Designing a minibinder for a Chloroflexota single-stranded DNA-binding protein

The target is single-stranded DNA-binding protein from Chloroflexota.

Target sequence: MNPIKGTVNSVELIGWLRDEPEERFATNGMAIASFSVATKRRTIQQEDGTWMYETEWTDVEAHDKLAETVTMNLKKGSRVRVSGSLLTNTWQDRNGLKHKTTVVRVEDVMFLDIKMSMDDAVMAEASD

Starting binder sequence: EIDLRIASVKELKVLPGSPIERSYRIVNKSGETVRAIILKGSDRAQLFRRVGDGRYRPAEEIPAAEFRRLIAAQ

This is the structural model for those sequences.
Amino acid sequence: MNPIKGTVNSVELIGWLRDEPEERFATNGMAIASFSVATKRRTIQQEDGTWMYETEWTDVEAHDKLAETVTMNLKKGSRVRVSGSLLTNTWQDRNGLKHKTTVVRVEDVMFLDIKMSMDDAVMAEASD
Amino acid sequence: EIDLRIASVKELKVLPGSPIERSYRIVNKSGETVRAIILKGSDRAQLFRRVGDGRYRPAEEIPAAEFRRLIAAQ
């Protein structure tokens, strides 16, 4: 038997940004970008065989280099693949009330919009 | 010492419950990206120098009034 017990905390999302990423800066100097990813979830199959879908909004948080990459490259409606893990933040407001928020802490982002400029195509051919 | 000649400035949002009162991203005329924060209750602005890849290190502090004058001149 394995004497070391592992865990799994893994999330992968493919969807679209609800809004432009929100840029923030932590007290320790870390860059942070927050955004929400829209995904579709089946809910109810109708009698005619078609499915109804609902949009699931998942909050995502990128740090450091990924935060700058996200801020520079993503906008409302951008299509992305995000992989990371669930992170629960706990904080108290000024009234002493505790709050918990759960986000996906980004480990990788892939831009899924079809973008190929003429410059990119020329550079790819030239680097042969 | 950080170059305080500002080329552009953007105020960043601050989350509820944060110890930060105000937060800024600055590009100075030397082309450097600088971050500045003013903590709740503080009369100082802590500057941060970008050291790469979304990473920043604390640099000098300046009076918050001085910092406000610098960004207002933009």

Every structure here, and every gain, loss or tie, is a computational estimate rather than a measurement.

Round 1. R35Y is predicted to leave the binder with a tighter hold on the target than the starting design has. On the binder's third strand, R35 forms a salt bridge with target E23 and rests against target F25. Tyrosine keeps both partners, hydrogen bonding to E23 and packing on F25, and binder K13 picks up a backbone hydrogen bond to E23. Binder K10 and R25 already pair with that glutamate, so a third positive charge may be worth less than a ring beside F25. This variant becomes the current lead.

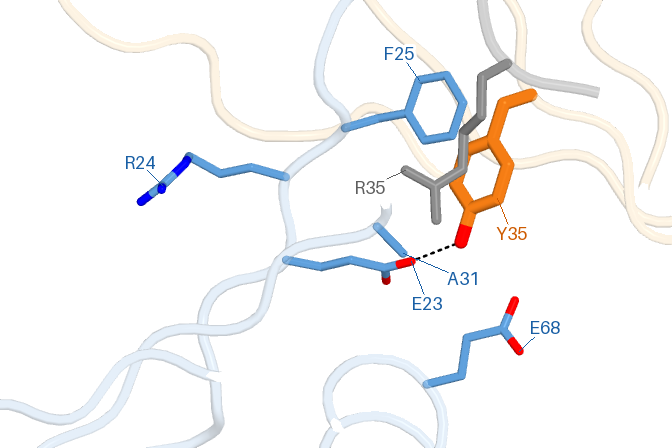
R35Y near target E23 and F25, with the old side chain in gray, the new one in orange and target residues in blue. Only one of the repeated predictions is pictured each time, with dashes for its possible hydrogen bonds; the text follows the consensus of the predictions, so the two can differ.

Round 2. If K13R is tested, it should come out level with the current lead. In this binder loop position, lysine and arginine both lie against target E22, form a salt bridge with it, and hydrogen bond through the backbone to target E23. The larger charged group finds nothing new to do, and K13 stays.

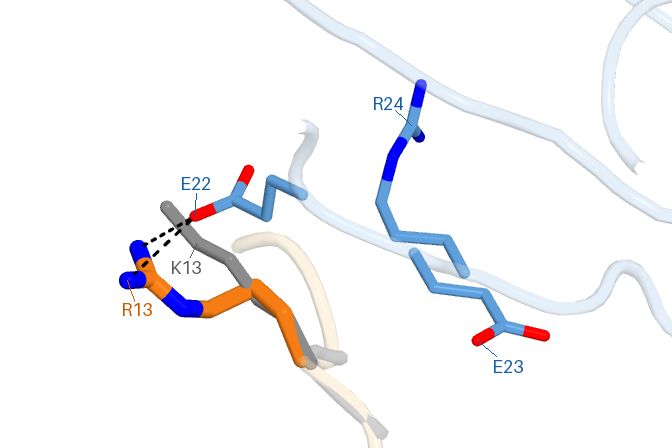
K13R alongside target E22, E23 and R24.

Round 3. In the modelling, K10L/R55Q/Y56K appears to compromise binding severely. The variant has no reliable docked position, so we can only look at what is removed. K10, on the binder's first strand, pairs with target E23, and R55, on the fifth, pairs with target D64. Binder Y56 covers target F25 and G29 and hydrogen bonds to G29 and E68. Losing two salt bridges and a ring together could explain the result, but their shares can't be separated. None of the mutations is kept.

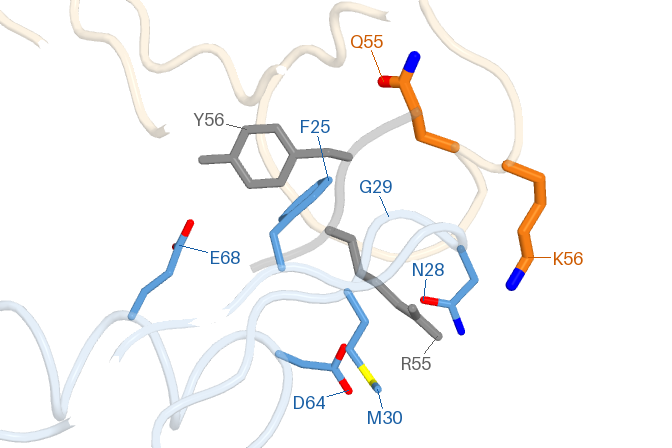
Y56K and R55Q overlaid on the current lead's pose, near target F25, G29, D64 and E68.

Round 4. F48L is expected to leave the binder's grip far looser than the current lead's. F48, on the binder's fourth strand, packs against target F25 and G29, and with leucine there the complex can't be placed with confidence. Leucine is still hydrophobic, so the likely issue is shape. Glycine has no side chain, and a broad, flat ring can cover its exposed backbone in a way a shorter, branched group may not. The lead keeps F48.

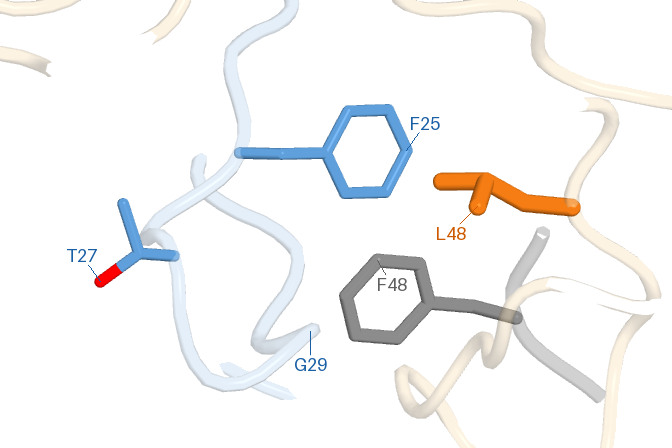
F48L with target F25, T27 and G29.

Round 5. Put to the test, F48Y/R55K is predicted to come out ahead of the current lead. Binder Y48 preserves the ring contacts with target F25 and G29, adds packing against target T27, and hydrogen bonds to the T27 backbone. Binder K55 keeps the salt bridge to target D64 but gives up arginine's packing there. The new contacts make tyrosine the more plausible source of the gain, though neither mutation is tried alone. Both go into the new lead.

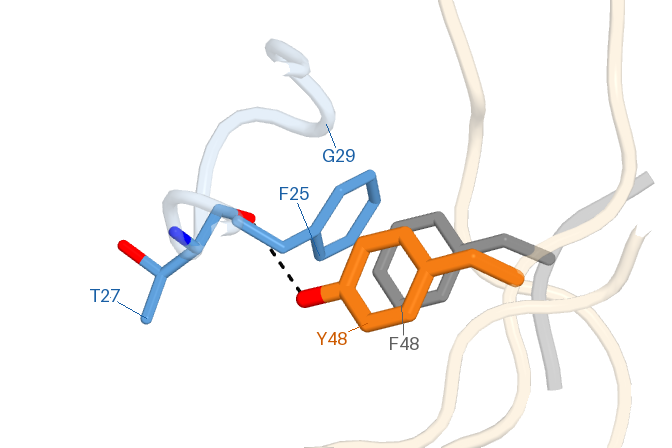
F48Y with target F25, T27 and G29.

Round 6. Going by the calculations, K29R appears to be neutral. Position 29 lies in a binder loop, and neither lysine nor arginine makes lasting contact with the target from there. A swap that preserves charge away from the interface has little to act on. The lead is unchanged.

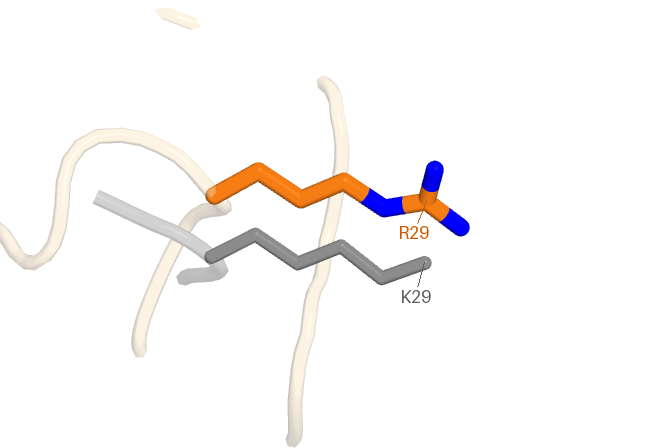
K29R on the binder, with no target residue close enough to draw.

Round 7. D53N leaves the predicted hold about where the current lead has it. D53, in a binder loop, only grazes target K65, and asparagine brushes target D64 and K65 just as lightly. An aspartate near a lysine can look important, but removing its charge has no apparent cost, which suggests this pair contributes little. The mutation isn't adopted in this round.

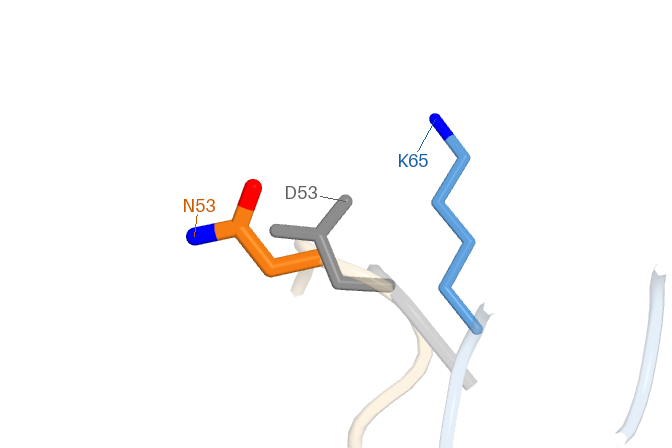
D53N next to target K65.

Round 8. If K10R/L12Q/R50I is tested, it should fall far behind the current lead. No trustworthy binding arrangement emerges. In the lead, binder K10 pairs with target E23, binder loop residue L12 packs along target E23 and R24, and R50 on the binder's fourth strand pairs with E68 on a target helix. Arginine preserves the charge at 10, so the more obvious suspects are the polar replacement for L12 and the loss of the charge at 50. Nothing isolates either one, and all three mutations are dropped.

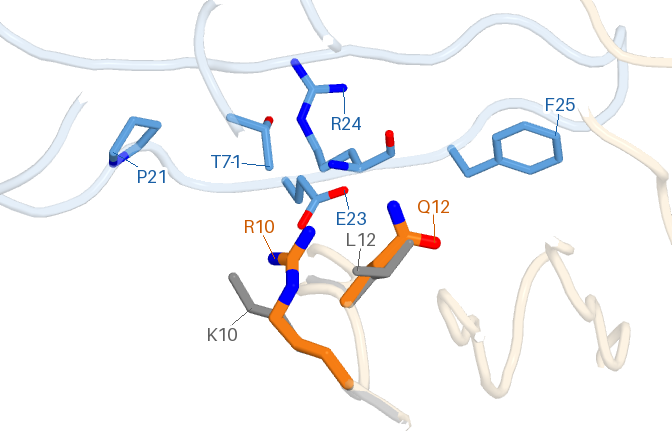
L12Q and K10R overlaid on the current lead's pose, near target E23, R24 and F25.

Round 9. The prediction for Y56F is that it makes no real difference to binding. Phenylalanine on the binder's fifth strand still covers target F25 and G29, but it lacks the hydroxyl that lets tyrosine hydrogen bond to target E68. It shows a backbone hydrogen bond to G29, which also turns up in models with tyrosine. The ring therefore seems to matter more than the hydroxyl. Y56 remains in the lead.

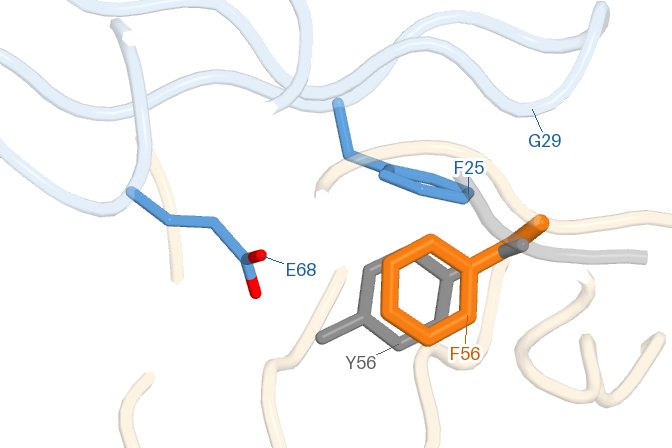
Y56F with target F25, G29 and E68.

Round 10. K13R, now on the lead carrying Y48 and K55, again leaves the modelled grip as it was. Either binder residue packs against target E22 and R24, forms a salt bridge with E22, and makes the backbone hydrogen bond to E23. As in round 2, the two long, positive side chains look interchangeable, and lysine is retained.

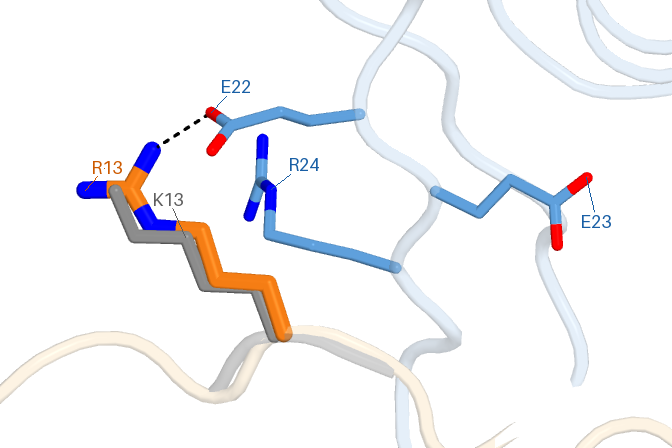
K13R beside target E22, E23 and R24.

Round 11. In a test, L15I/K29R/D53N would be expected to beat the current lead. Binder loop residue L15 packs only against target R24, whereas isoleucine also reaches target A26 and I32. Branching closer to the backbone seems to suit this small hydrophobic patch. Binder R29 still has no steady partner, and binder N53 only skims target D64 and K65. Those two mutations are each neutral on this same lead in rounds 6 and 7, which points to L15I as the probable cause. All three are carried forward.

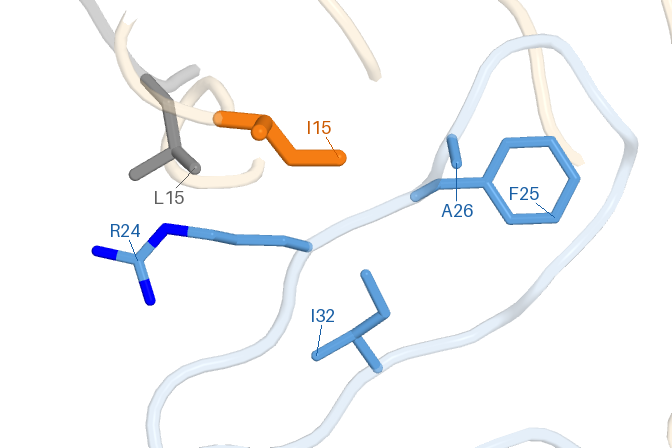
L15I with target R24, F25, A26 and I32.

Round 12. By the computed estimate, I37Y/N53D/Y56K appears to damage binding badly. The model can't settle on a bound position. In the lead, I37 on the binder's third strand packs against target F25 and T27, where a much larger tyrosine might not fit. Y56K removes another of the side chains around F25, while N53D just restores a residue tolerated earlier. Both variants containing Y56K fare very poorly, consistent with a need for the ring, but both have other mutations too. The lead stands.

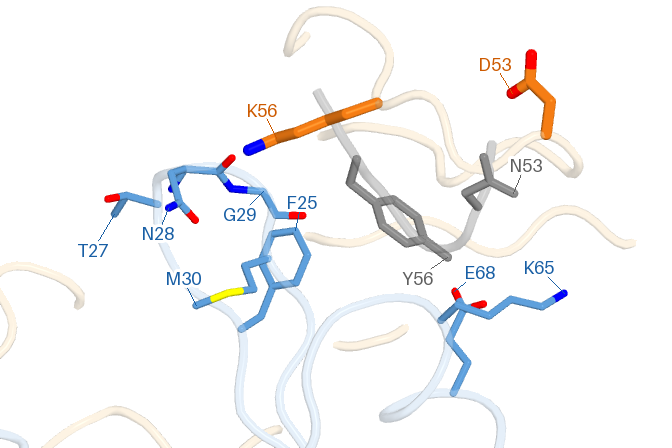
Y56K and N53D overlaid on the current lead's pose, near target F25, G29, K65 and E68.

Round 13. L12V leaves the predicted hold looser than the current lead's. Leucine in this binder loop spans target E23 and R24, while the shorter valine reaches only E23. Some contacts appear elsewhere: binder Y35 packs on E23, and the backbone of binder G54 hydrogen bonds to target A31 and E68. They apparently don't make up for the lost reach to R24, so L12 stays.

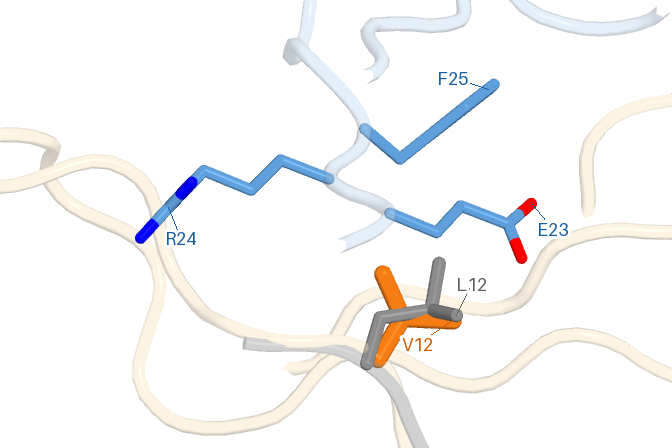
L12V with target E23, R24 and F25.

Round 14. If K10H/I15K/N53E is tested, it should finish well behind the current lead, by a large margin. Binder H10 hardly reaches target E23, so that salt bridge is gone. Binder K15 loses target A26 and I32 and puts a positive charge close to target R24, and binder K13 also loses its packing on R24. Binder E53 does gain packing and a salt bridge with target K65. That peripheral pair seems to be outweighed by the disruption around E23 and R24, though the individual effects are unknown. The variant is set aside.

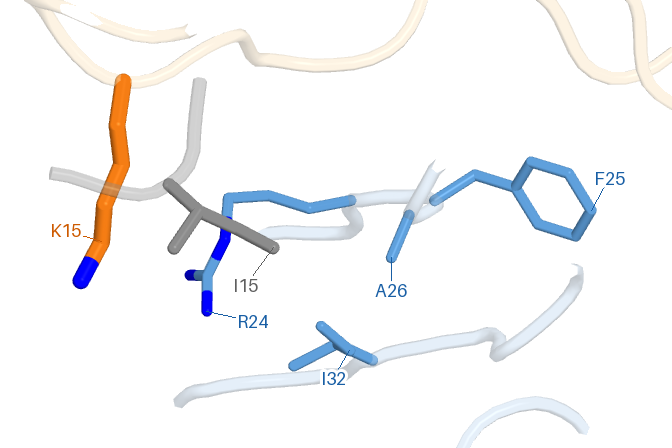
I15K with target R24, F25, A26 and I32.

Round 15. According to the predictions, I15M/Y35F/N53I appears to weaken binding. Binder M15 touches only target R24, giving up A26 and I32. Binder F35 keeps target F25 and adds packing on E23, and binder I53 rests against target K65 and E68. Elsewhere, binder K13 trades its backbone hydrogen bond to E23 for a salt bridge with target E22, and binder G54 gains a backbone hydrogen bond to E68. With gains and losses mixed, the contacts don't settle the cause, although losing the A26 and I32 patch fits rounds 11 and 14. The lead is unchanged.

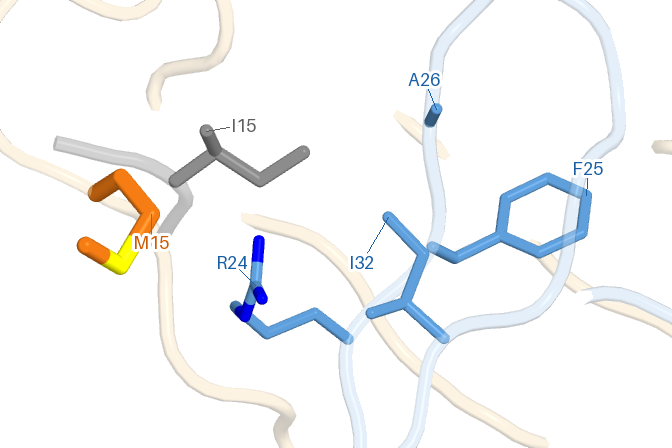
I15M with target R24, F25, A26 and I32.

Round 16. G17D/K55I is computed to leave the binder's hold much looser than the current lead's. There is no dependable bound structure to inspect. G17, in a binder loop, sits just within reach of target W91 and Q92, and aspartate would add bulk and charge there while restricting the backbone. Isoleucine at binder position 55 can't make the salt bridge to target D64. Either change could be responsible, and neither is kept.

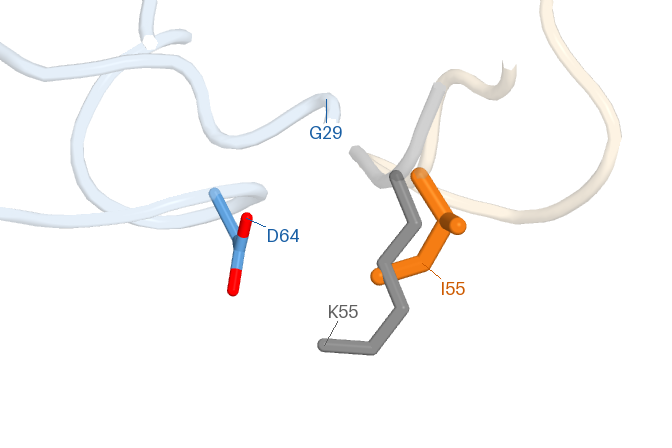
K55I overlaid on the current lead's pose, near target G29 and D64.

The best design overall is the lead from round 11, which carries L15I/K29R/R35Y/F48Y/D53N/R55K. It is predicted to bind far better than the starting design, with a confidently modelled interface.

Final binder sequence: EIDLRIASVKELKVIPGSPIERSYRIVNRSGETVYAIILKGSDRAQLYRRVGNGKYRPAEEIPAAEFRRLIAAQ

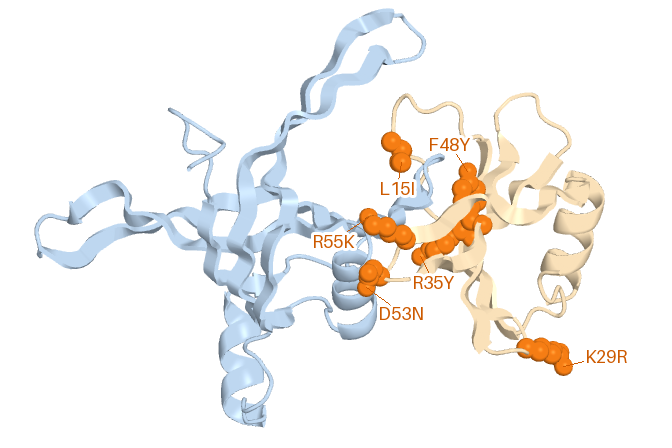
The whole final complex, with the target in pale blue, the binder in pale orange and side chains that differ from the start as orange spheres.

For this target, the predictions favor a cluster of rings and hydrophobic side chains around its F25, T27 and G29, supplied by binder Y35, I37, Y48 and Y56. Position 48 has the clearest need for an aromatic ring, and tyrosine there also bonds to the target backbone. Position 56 accepts tyrosine or phenylalanine. Next to this cluster, the models prefer leucine at binder 12, long enough to reach target R24, and isoleucine at binder 15 to cover target A26 and I32. Binder P16 and I20, never varied, add packing on target W91 and T27.

Around that center, the favored designs meet the target's acidic residues with positive charges: binder K10 and R25 for E23, R50 for E68, and K55 for D64. Support for those pairs comes from the modelled contacts and from combined mutations, so their individual value is uncertain. Binder 13 takes lysine or arginine, and conservative swaps at 29 and 53 matter little. The predictions argue against shrinking binder 12 or replacing the ring at 48 with leucine. More tentatively, they discourage lysine at 15 or 56, extra bulk at 17 or 37, and giving up the salt bridges to target E23, D64 and E68.